Scientist: The site on D-aminoacyl-tRNA deacylase poses a mixed chemical problem. Its strands offer backbone groups that need hydrogen-bond partners, while nearby aliphatic and aromatic side chains need nonpolar cover. Our 86-residue minibinder has to supply both.

The target sequence is: MKALIQRVSRGSVTIDGNCVASIDRGFVVLLGIRDGDTEADAAKLAEKTADLRIFTDGNDKMNQSLRDTSGQALVISQFTLYADTRKGNRPSFVQAAAPGPAENLYNRYVTHLRDILGEEKVRTGVFRAMMTVEIINDGPVTVELSTDRPAQDPREPNTRSLDENGC

The starting binder is: GRARVLRGPRPGDRLILLLSALLGQFLRPEDLAAAGATIEAIDDRGRATPVRDSADLARALAHASKLRVRQKTPAQTPETYRRFNQ

Computed backbone of the complex, before any changes:
């Protein structure tokens, strides 16, 4: 499971000219769900999202998280994060979970993130709708978080290169 | 720890990655109008200037401008998944 995170001063989702969700300072989170992702992946990734330290403190150091700043998250499911370009310039998305499993795990991620940050801190789009996403970046600061297991091929987890960050 | 933080390359490259992810295509700023997406550079006075190509993007980032990205996302339906995997 992947989260592509953009630090924002504002973010919003509009459907048919109506704003259905907006945040102030926080993260726009693009969530990618692949085949073989689990509830445990959603829980872990939500925790890592909440604790990601990319807000500056009083000393210009990125030492503060959404949890520390009471920041907001706008979560948007996006299967295109599982683009595979190893075989040319045309992307393949065969690793992305089907819409049914993807929606279920997306809802699990959102629930976990709300349990950590508070209900009002997490906004969502509409999973099956075409949405207009507006992002006002802050920085920009863009970070990818992943729970993908190291693998010898795309369908098998496992490389030793996926050690814990921050050690 | 199976989660990792990826900071990626230059800020402009990360923004192109974000746009490519949202559109399901690998895009440059030059391709945005054909894809129905817009980027604007917002200065300290709140003035918006279009970012139409890679030179405009590099200029906006060099001036520490905020970037307003507005784009449509594909609906996550079986038909959309099939189209992107053809």
């Amino acid at each position: 499971m992947k989260a592509l995170i953009q630090r924002v001063s504002r973010g919003s989702v509009t459907i048919d000219g109506n704003c259905v969700a907006s945040i102030d300072r926080g993260f726009v989170v693009l969530l990618g769900i692949r085949d073989g992702d689990t509830e445990a992946d959603a829980a872990k990734l939500a925790e890592k999202t909440a604790d990601l330290r990319i807000f500056t403190d009083g000393n210009d150091k990125m030492n503060q998280s959404l949890r520390d700043t009471s920041g907001q998250a706008l979560v948007i499911s996006q299967f295109t994060l599982y683009a595979d370009t190893r075989k040319g310039n045309r992307p393949s998305f065969v690793q992305a979970a089907a819409p049914g499993p993807a929606e279920n795990l997306y809802n699990r991620y959102v629930t976990h993130l709300r349990d950590i940050l508070g209900e009002e801190k997490v906004r969502t789009g509409v999973f099956r709708a075409m949405m207009t996403v507006e992002i006002i970046n802050d920085g920009p600061v863009t970070v990818e978080l992943s729970t993908d297991r190291p693998a010898q091929d795309p369908r098998e987890p496992n490389t030793r290169s996926l050690d814990e960050n921050g050690c | 720890g199976r989660a990792r933080v990826l900071r990626g390359p230059r800020p402009g490259d990360r923004l192109i990655l974000l746009l490519s992810a949202l559109l399901g295509q690998f895009l440059r700023p030059e391709d945005l109008a054909a894809a129905g997406a817009t980027i604007e550079a917002i200065d300290d006075r709140g003035r918006a200037t279009p970012v139409r190509d890679s030179a405009d993007l590099a200029r906006a980032l060099a001036h520490a401008s905020k970037l307003r990205v507005r784009q449509k996302t594909p609906a996550q339906t079986p038909e959309t998944y099939r189209r992107f995997n053809q």

Colleague: Every structure and effect we discuss is computed by prediction, and none is measured.

Scientist: Is A75G expected to increase the binder's affinity for the target?

Colleague: Yes, a large increase is expected. In this binder loop, alanine rests against target A129, whereas glycine makes a backbone hydrogen bond with it. Glycine's flexibility may let the loop fit more closely. This variant becomes the incumbent, the best design so far, on which the next step builds.

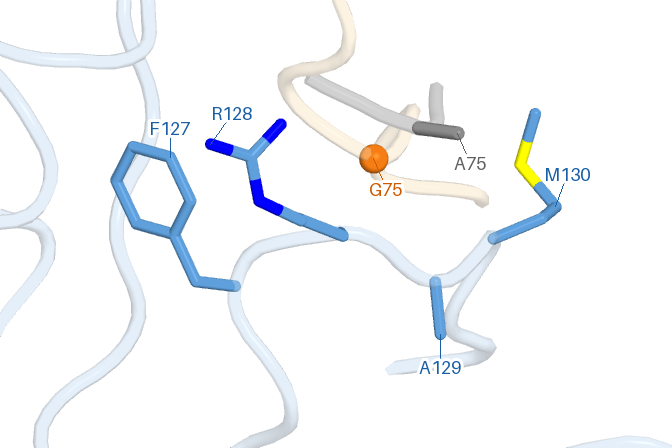
A75G, with the old side chain gray, the new residue orange, and target F127, R128, A129 and M130 blue. In every panel, a dashed line is a polar contact in that particular model; the text counts only contacts that most of the models share.

Scientist: Would the R14N variant be predicted to bind less well than the incumbent?

Colleague: No, better binding is predicted. In the incumbent, this arginine in the binder's first helix has no consistent partner. Asparagine settles against target T142, and binder L17 and L18 gain contacts, so the shorter side chain may help seat the helix. R14N is carried forward.

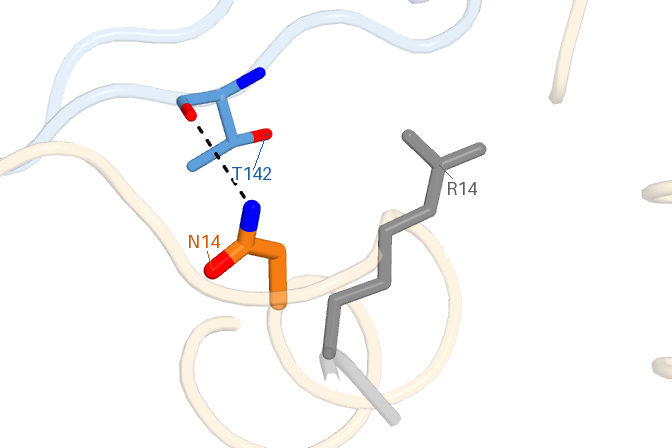
R14N beside target T142, with the old binder laid onto the new pose.

Scientist: Does the R68E+R70A variant outperform the incumbent at binding?

Colleague: No, it is predicted to underperform by a wide margin. These arginines in the binder's fourth strand lie against target I136 and T132, respectively. The variant cannot be placed reliably on the target, so there are no new contacts to interpret, and neither edit can be blamed alone. Both arginines stay.

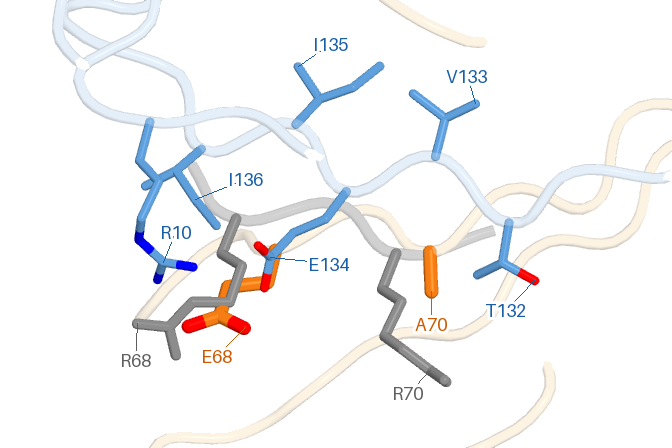
R68E+R70A with target R10 and T132 through I136.

Scientist: Is binding lower or higher after K66T?

Colleague: Lower, by prediction. From the same binder strand, lysine reaches target S9, I136 and D138, while threonine only grazes target I136 through D138. It is probably too short to cover that surface, and lysine is kept.

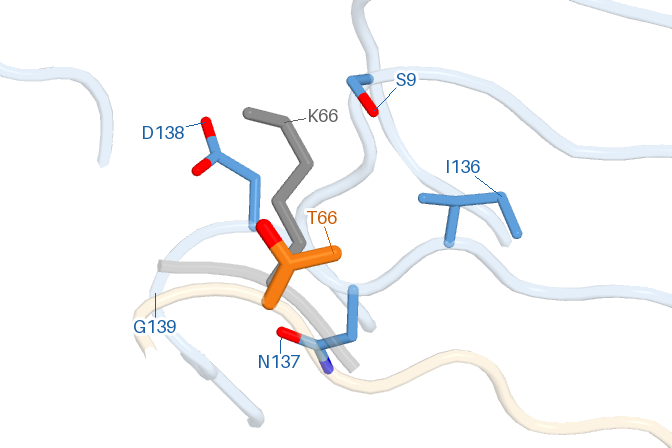
K66T with target S9, I136, N137, D138 and G139.

Scientist: Good or bad for binding: N14G+F84E?

Colleague: Good, in the model. Glycine retains little of asparagine's contact with target T142. In the binder's fourth helix, phenylalanine lies against target F79 and F93, whereas glutamate meets target M130. Binder R7 also gains a backbone hydrogen bond with target E144. Giving up aromatic packing is no obvious route to improvement, and neither edit can take sole credit. Both join the incumbent.

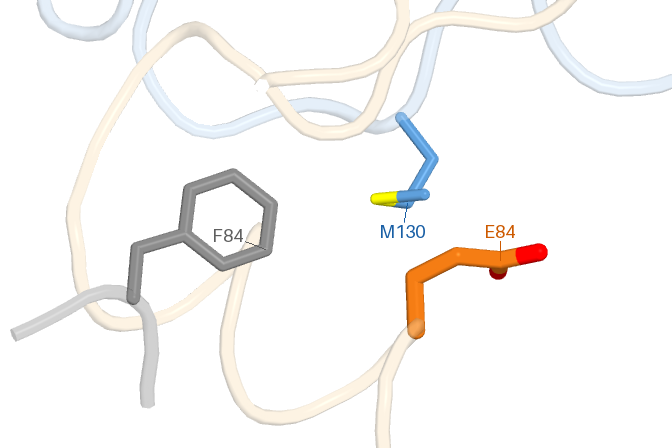
F84E beside target M130, with the old binder laid onto the new pose.

Scientist: Weaker or stronger: the binder with G75N?

Colleague: Weaker, as computed. Binder G75 now makes its backbone hydrogen bond with target F79. Asparagine instead leans on target M130, the binder shifts, and its R4 loses a backbone bond to target S146. A side chain here seems to disturb even distant pairing, so glycine stays.

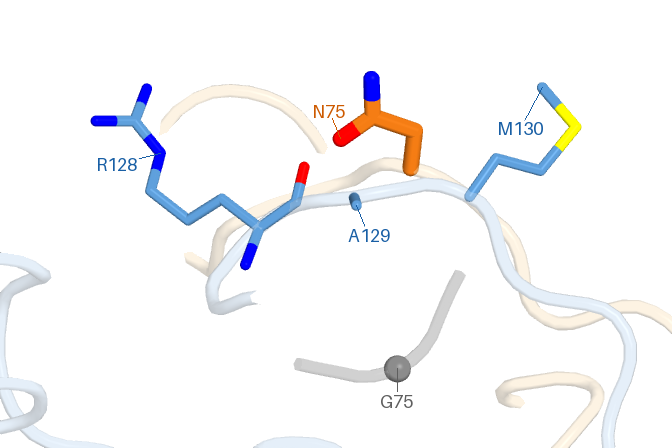
G75N with target R128, A129 and M130, the old binder overlaid on the new pose.

Scientist: Is A21G expected to increase affinity?

Colleague: No, a large decrease is expected. This first-helix alanine touches target L81 and hydrogen-bonds through its backbone to target T80. Glycine keeps that bond and adds one to target Q78, but the L81 contact goes and the pose moves. The methyl group may both fill space and steady the helix, and it is retained.

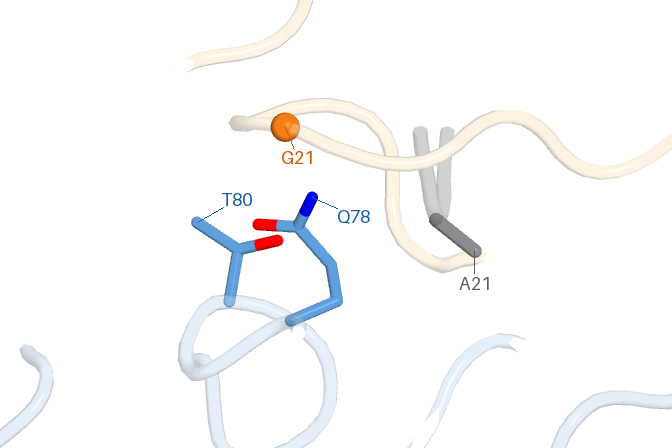
A21G with target Q78 and T80, the old binder overlaid on the new pose.

Scientist: Would the T77M variant be expected to bind less well than the incumbent?

Colleague: Yes, weaker binding is predicted. The binder's loop threonine sits against target F127 and R128. Methionine goes to target F79 instead, and the binder moves, shedding contacts near its N-terminus. The longer side chain may draw the loop out of place. The incumbent stands.

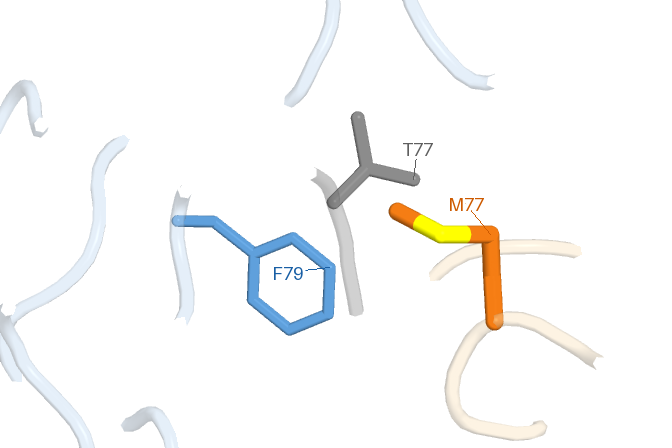
T77M beside target F79, with the old binder laid onto the new pose.

Scientist: Does the G14N+G75Q variant outperform the incumbent?

Colleague: No, its predicted binding is far poorer. Binder N14 finds no steady partner where glycine brushes target T142, and binder Q75 trades the backbone bond with target F79 for contact with target M130 in a shifted pose. The resemblance to G75N points to the loop, though this step does not separate the edits. Neither is kept.

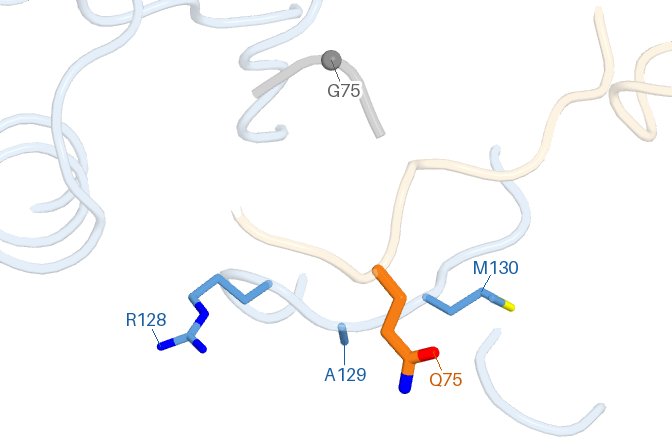
G75Q with target R128, A129 and M130, the old binder overlaid on the new pose.

Scientist: Is binding lower or higher after L17I+A21N?

Colleague: Much lower, according to the prediction. In the binder's first helix, L17 covers target L4, while A21 meets target T80 and L81. After the edits the pose changes, isoleucine only skims target T142, and asparagine holds no stable contact. Branching near the backbone and a polar amide beside a leucine could each hurt. Both edits are dropped.

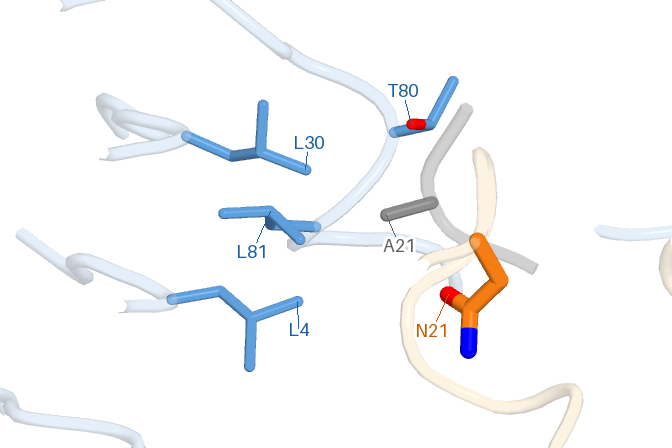
A21N with target L4, L30, T80 and L81.

Scientist: Good or bad for binding: R7V?

Colleague: Neither, as modelled. Arginine in the binder's first strand forms a salt bridge and a backbone hydrogen bond with target E144, whereas valine hardly reaches target T142 and V143. The contacts do not explain why this costs so little. The incumbent keeps arginine.

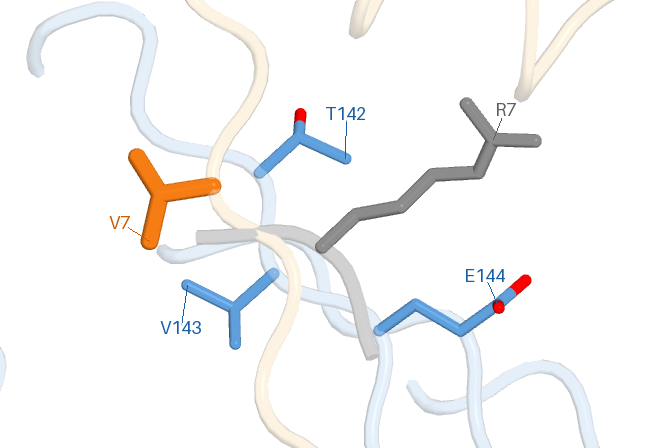
R7V with target T142, V143 and E144.

Scientist: Weaker or stronger: the binder with F26L+G75I?

Colleague: Far weaker is the prediction. At binder loop position 26, leucine keeps little of phenylalanine's contact with target T85. Isoleucine presses against target F79 in place of glycine's backbone bond, and the binder's first strand slips in register. That fits a preference for glycine at 75, although F26L may contribute. Neither is adopted.

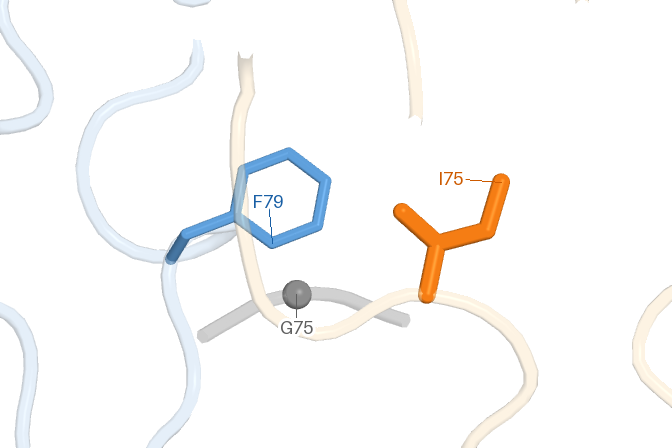
G75I beside target F79, with the old binder laid onto the new pose.

Scientist: Is A3L+L6A expected to increase affinity?

Colleague: No, essentially no change is expected. In the binder's opening loop, leucine keeps alanine's contact with target K48 but exchanges target K44 and L45 for S146. In the first strand, binder A6 loses leucine's packing yet preserves the backbone bond with target E144. Either these side chains matter little or their effects cancel. The incumbent is unchanged.

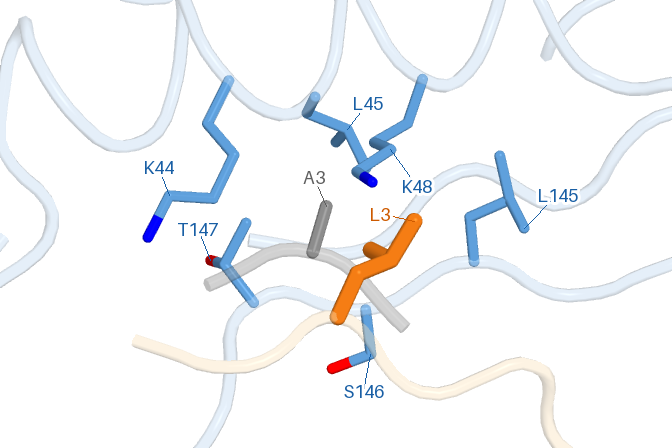
A3L with target K44, L45, K48, L145, S146 and T147.

Scientist: Would the R2E variant be predicted to bind less well than the incumbent?

Colleague: No, comparable binding is expected. Either residue in this binder loop makes only glancing contact with target K44, S146 and T147, which probably explains why reversing the charge matters so little. Arginine stays.

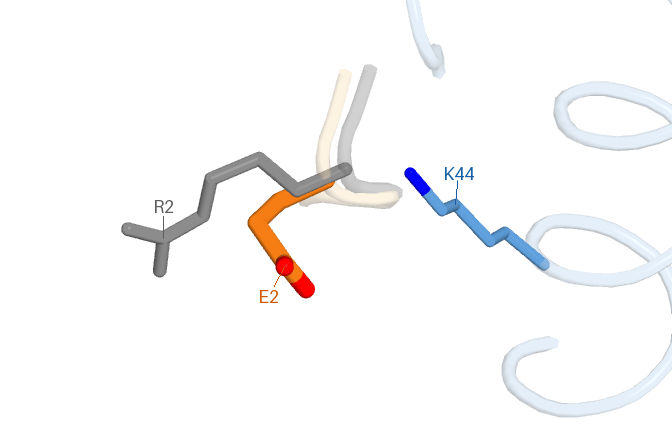
R2E beside target K44.

Scientist: Does the Q76Y variant outperform the incumbent at binding?

Colleague: No, it is predicted to underperform. The binder's loop glutamine hydrogen-bonds to the backbone of target V126 and A129 and lies against target M131. Tyrosine swaps these for contact with target F79, which apparently cannot repay the lost bonds. Glutamine is kept.

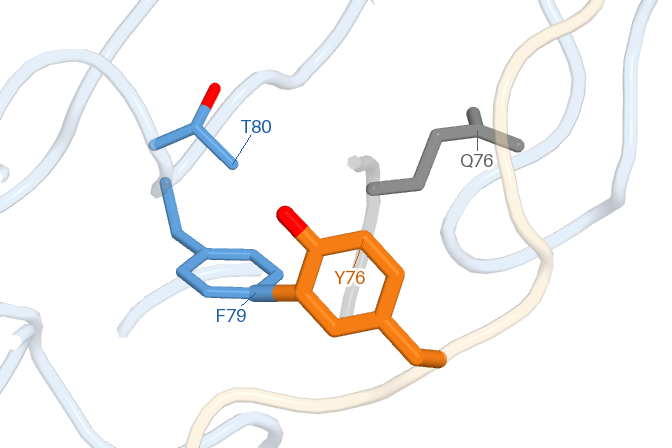
Q76Y with target F79 and T80, the old binder overlaid on the new pose.

Scientist: Which design ranks best overall?

Colleague: The one carrying R14G+A75G+F84E relative to the start. Its predicted binding is far better, and its interface is modelled with confidence.

Its sequence is: GRARVLRGPRPGDGLILLLSALLGQFLRPEDLAAAGATIEAIDDRGRATPVRDSADLARALAHASKLRVRQKTPGQTPETYRRENQ

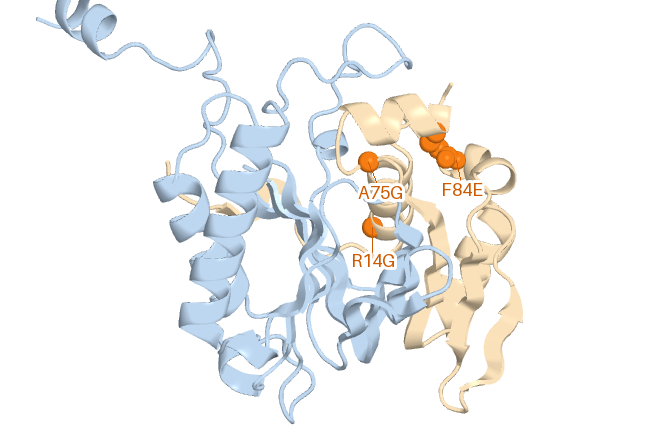
The whole final complex, with the target pale blue, the binder pale orange, and side chains that differ from the start as orange spheres.

Scientist: What does this target want from a binder?

Colleague: The predictions favor backbone pairing on two fronts: the binder's first strand with target E144 and S146, and its fourth along target M131 to G139. On that fourth strand they favor long side chains, namely K66 and, judged only as a pair, R68 and R70.

The binder's first helix supplies nonpolar cover through L17, L18 and L22, with a small alanine at 21 against target L81. At binder position 14, asparagine is preferred to arginine, while glycine is supported only together with E84. In the loop after the fourth strand, the predictions favor flexible G75, hydrogen-bonding Q76 and compact T77.

They argue against adding a side chain at binder position 75, putting bulkier residues at 76 or 77, or removing the methyl at 21. Binder positions 2 and 7, and 3 and 6 taken together, appear more tolerant.